The starting design was an antibody Fv with no reliably modelled position on its target, Selenoprotein W-related protein. Every structure and every effect on binding described here was inferred by computation, and none was measured.

Target sequence: MHVDIEYCVPCGLRDHAIDLQTALLDEYGRDLDGVRLTPDHGGVFRVAADGETVWDKDEEGSIDVDAIVSRIGE

Starting heavy and light chains: VH: QVQLVQSGAEVKKPGSSVKVSCKASGGTVNNAIVSWVRQAPGQGLEYLGYIFQLYDLINYNEKFKGRVTITADKSTSTAYMELSSLRSEDTAVYYCARGGDDGGSFHIPMGVWGQGTMVTVSS VL: DVVMTQSPLSLPVTLGQPASISCRSSQSVQDILGNNLLNWFQQRPGQSPRRLIYKASNRDSGVPDRFSGSGSGTDFTLKISRVEAEDVGVYYCMQYLHLPFTFGQGTKLEIK

In silico complex, binder last:
Amino acid sequence: MHVDIEYCVPCGLRDHAIDLQTALLDEYGRDLDGVRLTPDHGGVFRVAADGETVWDKDEEGSIDVDAIVSRIGE
Amino acid sequence: QVQLVQSGAEVKKPGSSVKVSCKASGGTVNNAIVSWVRQAPGQGLEYLGYIFQLYDLINYNEKFKGRVTITADKSTSTAYMELSSLRSEDTAVYYCARGGDDGGSFHIPMGVWGQGTMVTVSS
Amino acid sequence: DVVMTQSPLSLPVTLGQPASISCRSSQSVQDILGNNLLNWFQQRPGQSPRRLIYKASNRDSGVPDRFSGSGSGTDFTLKISRVEAEDVGVYYCMQYLHLPFTFGQGTKLEIK
């Protein structure tokens, strides 16, 4: 499973994206083939697993790292 | 401690282009957000675009319909803004503004400002 | 584009008295972490703008503590607890969550 975390750089979301990456690797280890961080802008925060969006701030509101990690395992 | 020094005032004819430079001293331009803002005489501030070269991020205000080009040169610590197809309503002071170090962040826009460059477009 | 609406547009104030400037956005400027991506700037006559406040409520280095910012989401306020002569100028709010970045119209502060 490949995870992609797209995040808004001017928003200051890089460290939060890194925290999510760390949490995903800690929880799933070898079940992940990679966790990519993709810089972007415009307020974006989007998490996709194998090309399918599993979390998007425009639909979800505020972010919860533990909730995102749990959702990827579903 | 970062200072931004812009190129000098310019007088241009309609239809021409202008390229304004913004040189950083005491820091760099590639690892912070660098924005361009203009102010017509007696008017408010208007955003043109930004570059954050470290991340390969560029944004242009679509109001200018592709007339704005923003670049940066790491080796000379200089950012540039070019405005093409100039019109009389483009007469303004053009500012560069870089992310500052306050709050620990180069990504927060417009912490340090250049002195401004007056561009006059006259027919 | 997100519209930033300031009020008042003109603010005459007696020296030593408080001043308050409102900024309202047409959309929330709060990001997914709950940060409000709104900066305040001061432009003194004949000078470049200066950032006073970043992320709605954080003073920049060297900004006097009589300046404070507050608010969340769509409604923001810049306060000056005791206006001094050097505070004369135009004050702008700006949001940077949404592209393009957008400024309010400006509030001209004058000593009456």

Residues are numbered sequentially along each chain, not by an antibody convention. Each mutant was made from, and compared with, the baseline, meaning the best design up to that point.

## Mutant 1

Heavy I33L, heavy L57F and light L37F together lowered predicted affinity. The swaps moved a branch point in CDR-H1 and added aromatic rings to CDR-H2 and CDR-L1. Neither design could be placed with confidence, so contacts offered no explanation.

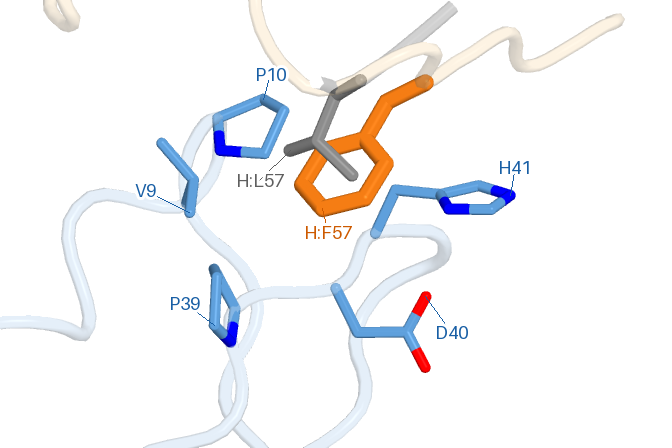
Heavy L57F is shown with the old side chain gray, the new one orange, and target Val9, Pro10, Pro39, Asp40 and His41 blue. These views use one predicted model apiece and draw its polar contacts as dashes; a bond that most other predictions lack is treated as absent in the text.

## Mutant 2

Combining heavy L57D with light L99M gave a poorer predicted binder. One leucine became acidic in CDR-H2, and another became a flexible methionine in CDR-L3. The pose remained uncertain, and neither swap could be singled out.

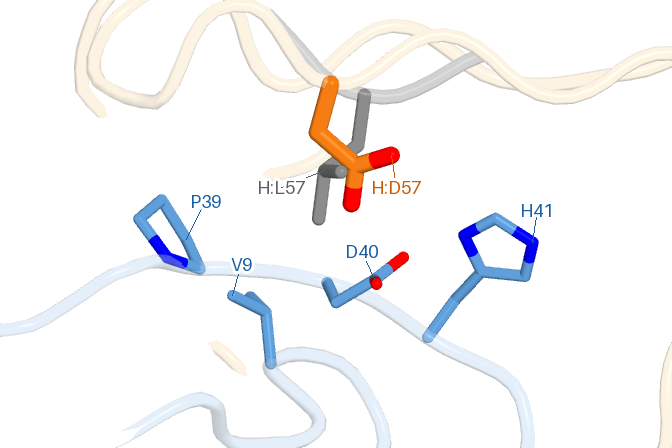
Heavy L57D appears with target Val9, Pro39, Asp40 and His41.

## Mutant 3

With heavy H107Y and light L33F, predicted affinity was lower. Both swaps added aromatic bulk, in CDR-H3 and CDR-L1 respectively, without settling the antibody on the target.

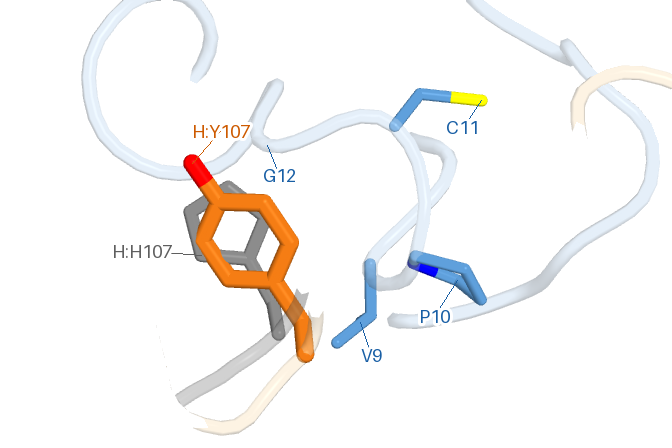
Heavy H107Y is drawn with target Val9, Pro10, Cys11 and Gly12.

## Mutant 4

Heavy Y55W plus light L33F made a poorer predicted binder. This time the CDR-L1 phenylalanine accompanied a larger ring in CDR-H2, and again there was no dependable interface to interpret.

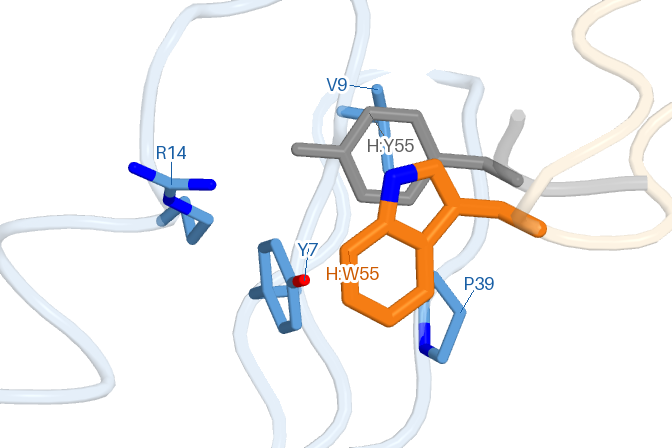
Heavy Y55W is shown with target Tyr7, Val9, Arg14 and Pro39.

## Mutant 5

Light I32D and light L97T led to lower predicted affinity. Hydrophobic side chains in CDR-L1 and CDR-L3 gave way to a carboxylate and a small hydroxyl-bearing residue, but the placement was too uncertain to show what either faced.

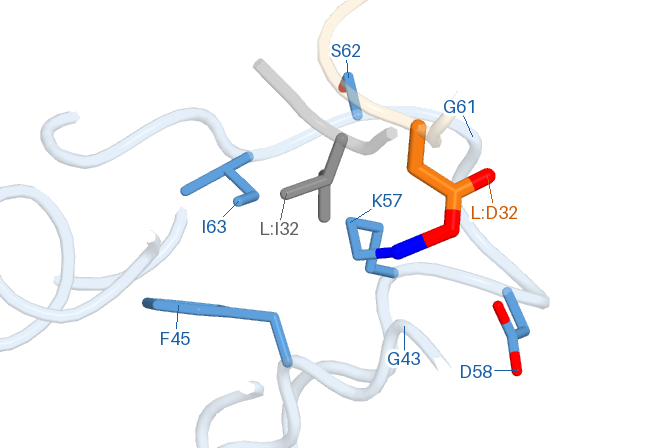
Light I32D appears with target residues including Lys57, Asp58 and Gly61.

## Mutant 6

Heavy Y55R alone produced a poorer predicted binder. A long, positively charged side chain apparently suited this CDR-H2 position less than tyrosine did, although no trustworthy contacts showed why. The starting design remained the baseline.

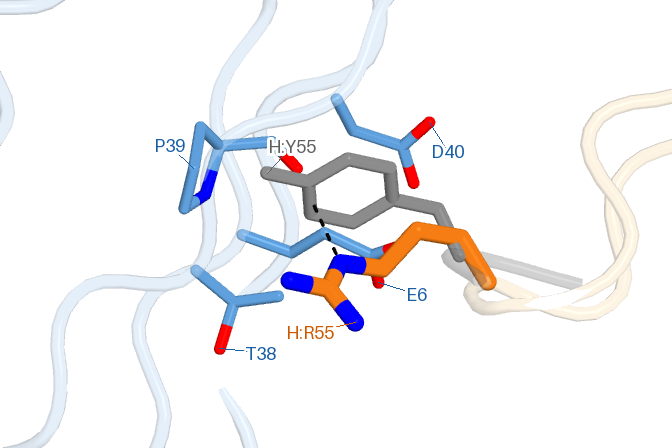
Heavy Y55R is shown with target Glu6, Thr38, Pro39 and Asp40, with the old binder overlaid on the new pose.

## Mutant 7

Heavy I58V and light L99I led to higher predicted affinity, and both entered the baseline. The antibody now had a well-defined pose. Light Ile99 in CDR-L3 rested against target His41, which heavy Val58 in CDR-H2 only grazed. These modest changes in aliphatic shape may have improved the fit around that histidine, but their separate contributions were unknown.

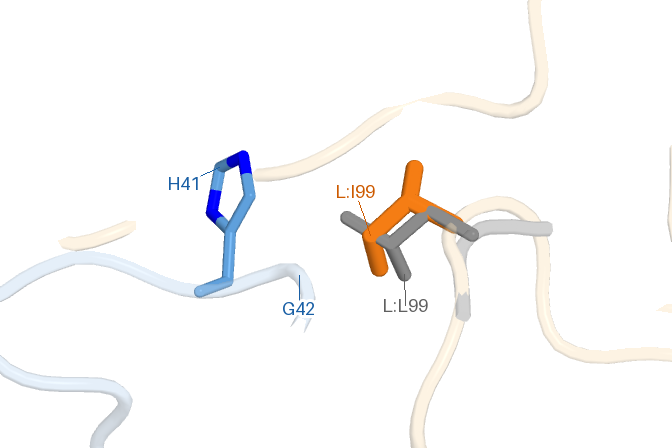
Light L99I is drawn with target His41 and Gly42.

## Mutant 8

Heavy Y55D plus heavy F106Y made a better predicted binder, and both were kept. Heavy Tyr55 had lain against target Val9, Arg14 and Pro39, with a hydrogen bond to Arg14. Aspartate gave up Val9, retained the other two neighbours, and formed a salt bridge with target Arg14 and a hydrogen bond to target Tyr7.

In CDR-H3, heavy Tyr106 brushed target Arg14, whereas phenylalanine had made no consistent contact. Heavy Phe52 also gained contact with that arginine, and heavy His107 hydrogen-bonded to the backbone of target Gly12. Charge complementarity was a plausible reason for the gain and would fit the poorer results with arginine and tryptophan at heavy 55, though aspartate was not tested alone.

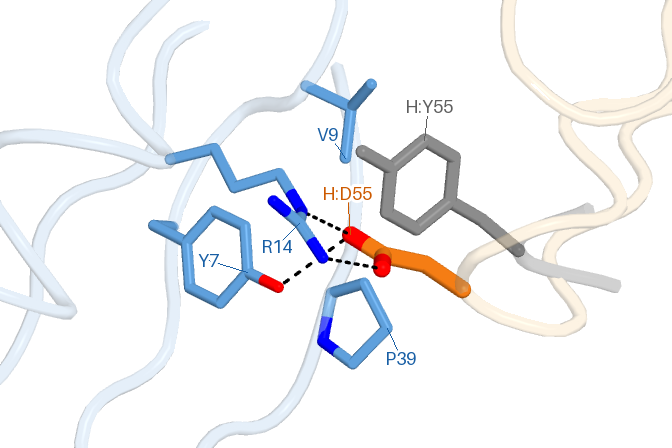
Heavy Y55D appears with target Tyr7, Val9, Arg14 and Pro39.

## Mutant 9

With light L37F alone, predicted affinity was higher, and the swap joined the baseline. Leucine and phenylalanine both sat against target Cys11, so the contact changes lay elsewhere. Light Asp31 gained a salt bridge with target Lys57, light Leu33 met the same lysine, and heavy Ile33 reached target Val9. Meanwhile, light Ile32 and Leu33 left target Leu13, and light Leu33 also left target His16.

The ring may have reseated CDR-L1 toward target Lys57. The same swap had been part of mutant 1, where its companions or the different baseline could have masked its value.

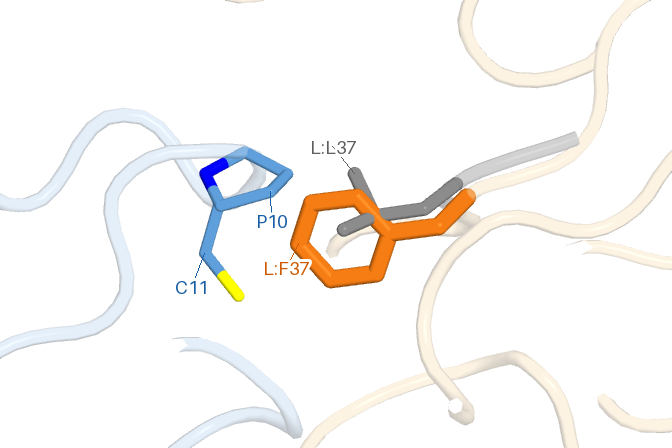
Light L37F is shown with target Pro10 and Cys11.

## Mutant 10

Heavy H107L with light F37W gave a far poorer predicted binder. Heavy His107 had covered target Pro10 and Gly12, and light Phe37 the intervening Cys11, but the mutant could no longer be placed reliably. Losing the flat, polar imidazole or crowding this target loop with an indole could each have been responsible.

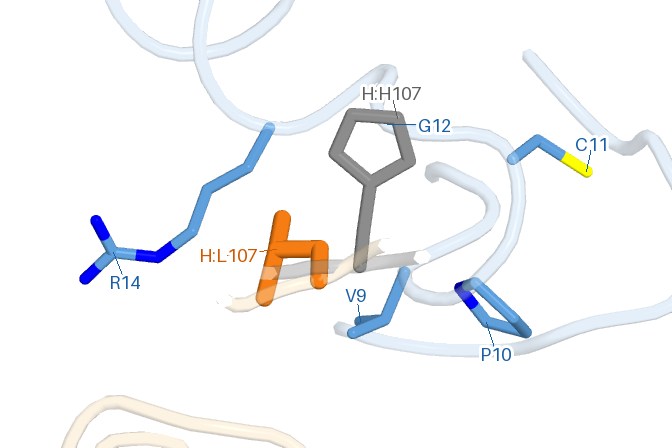
Heavy H107L is drawn with target Val9, Pro10, Cys11, Gly12 and Arg14.

## Mutant 11

The single swap heavy I33T left predicted affinity much lower. Isoleucine in CDR-H1 had nestled against target Val9 and Pro10, while threonine scarcely reached Val9. Threonine keeps the beta branch but is smaller and more polar, which suggested that this patch needed a well-fitted hydrocarbon surface.

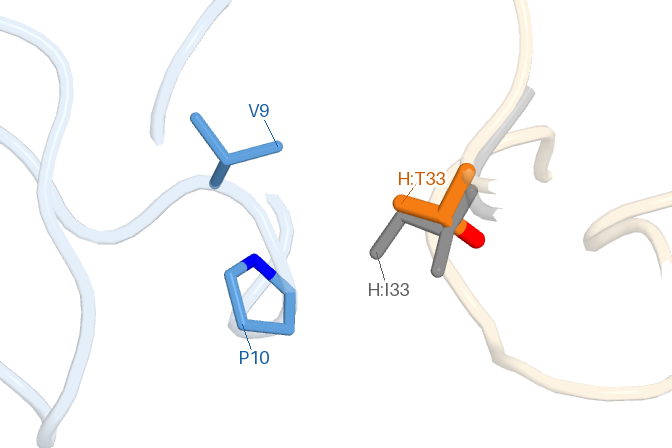
Heavy I33T appears with target Val9 and Pro10.

## Mutant 12

Heavy V58I, light I32S and light I99V together yielded a better predicted binder, which became the baseline. Light Ile32 had leaned on target Lys57 and Gly61. Serine instead hydrogen-bonded to target Lys57, including its backbone, and to Asp58, against which it also packed.

Light Val99 preserved the contact with target His41, and heavy 58, now isoleucine again, had no persistent contact before or after. The small hydroxyl side chain beside two charged residues was the likeliest source of the gain, although no mutant isolated it.

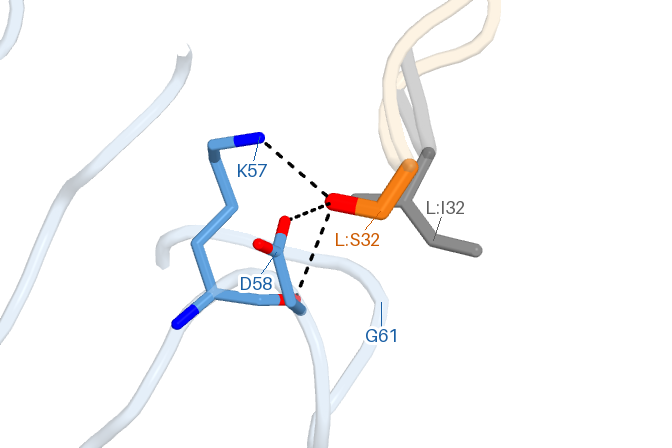
Light I32S is shown with target Lys57, Asp58 and Gly61.

## Mutant 13

After heavy L54Y and light S32F, predicted affinity was far lower. Heavy Tyr54 in CDR-H2 met target Arg14 as leucine had. Light Phe32 still touched target Asp58 but made none of serine's hydrogen bonds. That loss probably mattered, though the larger heavy-chain residue may have contributed.

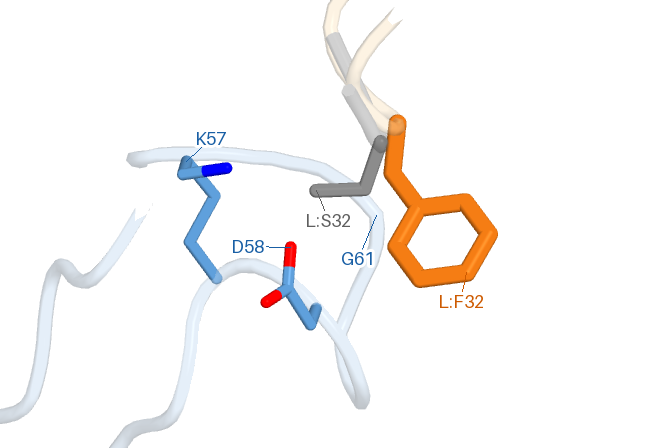
Light S32F is drawn with target Lys57, Asp58 and Gly61.

## Mutant 14

Heavy Y50W, heavy Y106I and light L33Y made a much poorer predicted binder. In the baseline, heavy Tyr50 lay on target Pro10, heavy Tyr106 on target Arg14, and light Leu33 on target Lys57 and Ser62. Reshaping all three side chains left the pose unresolved and the cause unclear.

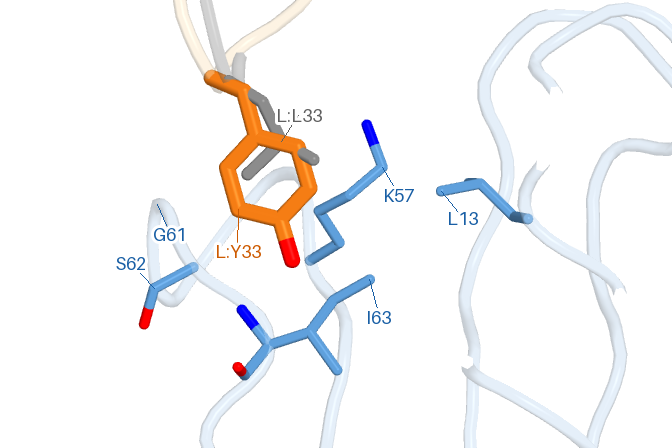
Light L33Y appears with target Leu13, Lys57, Gly61, Ser62 and Ile63.

## Mutant 15

With heavy Y50H, heavy Y106S and light L33H, predicted affinity was far lower. The defined pose was lost here too. Smaller or more polar side chains may have packed less well against target Pro10, Arg14 and Lys57, but their effects could not be separated.

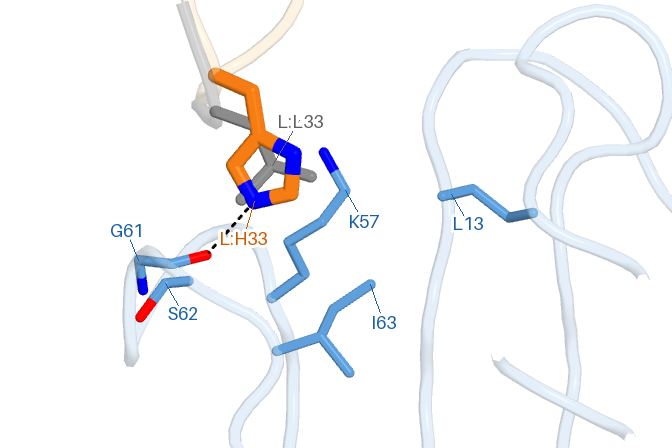
Light L33H is shown with target Leu13, Lys57, Gly61, Ser62 and Ile63.

## Mutant 16

Combining heavy L54K, light S32R and light L97V produced a far poorer predicted binder. Heavy Lys54 kept leucine's contact with target Arg14 but brought a like charge close to it. Light Arg32 traded serine's hydrogen bonds for one to the backbone of target Asp58, and lay against Asp58 and Gly61.

Light Val97 retained the backbone-to-backbone hydrogen bond with target Gly42. Elsewhere, heavy His107 gained a hydrogen bond to the backbone of target Pro10, while heavy Ile33 lost target Val9. Charge repulsion and the missing serine bonds were both plausible causes.

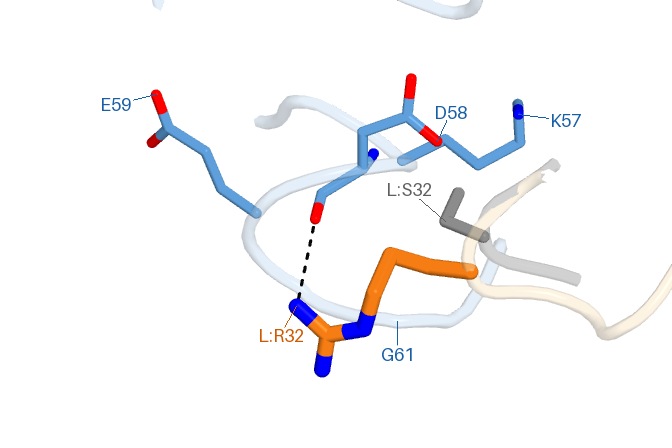
Light S32R is drawn with target Lys57, Asp58, Glu59 and Gly61.

## Mutant 17

Light L33F on its own lowered predicted affinity. Phenylalanine kept leucine's contacts with target Lys57 and Ser62 and extended to Gly61 and Ile63, while heavy His107 gained a hydrogen bond to the backbone of target Pro10. However, light Ser32 lost its bond to the backbone of target Lys57. The ring may have disturbed its neighbour, consistent with the poorer outcome of every mutant carrying a ring at light 33.

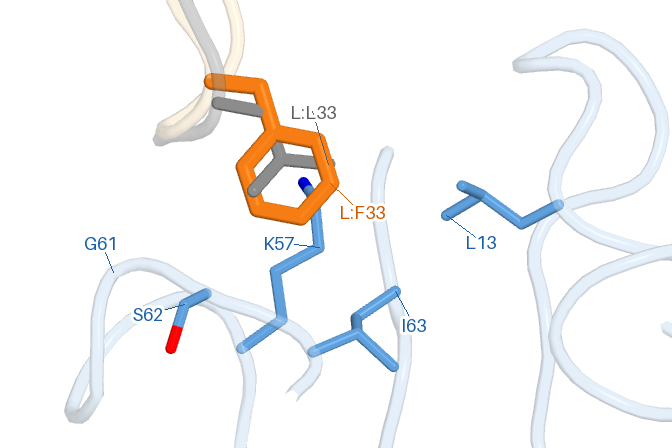
Light L33F appears with target Leu13, Lys57, Gly61, Ser62 and Ile63.

## The final design

Mutant 12 ranked best overall, with a confidently modelled interface and far higher predicted affinity than the start. Its net swaps were heavy Y55D and F106Y, and light I32S, L37F and L99V.

Final heavy and light chains: VH: QVQLVQSGAEVKKPGSSVKVSCKASGGTVNNAIVSWVRQAPGQGLEYLGYIFQLDDLINYNEKFKGRVTITADKSTSTAYMELSSLRSEDTAVYYCARGGDDGGSYHIPMGVWGQGTMVTVSS VL: DVVMTQSPLSLPVTLGQPASISCRSSQSVQDSLGNNFLNWFQQRPGQSPRRLIYKASNRDSGVPDRFSGSGSGTDFTLKISRVEAEDVGVYYCMQYLHVPFTFGQGTKLEIK

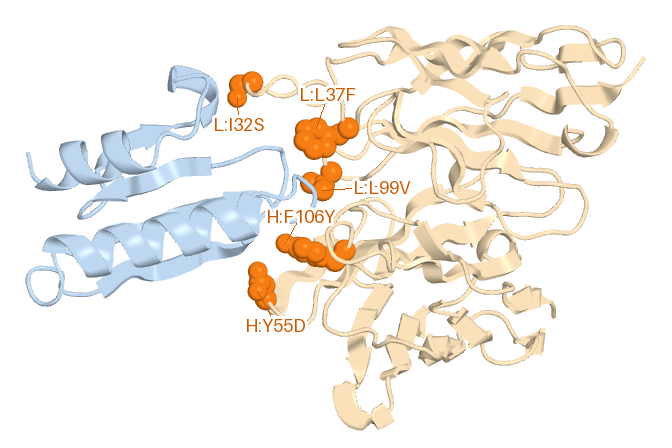
The final complex shows the target in pale blue and the binder in pale orange, with side chains that differ from the start as orange spheres.

## What the target wants

The predictions favored hydrophobic and aromatic cover for the target loop from Val9 to Gly12, supplied by heavy Ile33, Tyr50, Phe52, Leu57 and His107 and light Phe37, Tyr96 and Phe101. Single swaps directly supported isoleucine over threonine at heavy 33 and phenylalanine over leucine at light 37.

Around that core they favored short polar partners, though this evidence came largely from combined swaps. Target Arg14 was best matched by aspartate at heavy 55, with heavy Leu54 and Tyr106 packed alongside. Target Lys57 and Asp58 suited a small hydrogen-bonding serine at light 32, with light Asp31 pairing with the lysine. A compact aliphatic residue at light 99 met target His41, and the backbone of light 97 held target Gly42.

The predictions argued against positive charge at heavy 54 or 55, a small polar residue at heavy 33, bulk at light 32, and rings at light 33, even when a ring touched more of the target.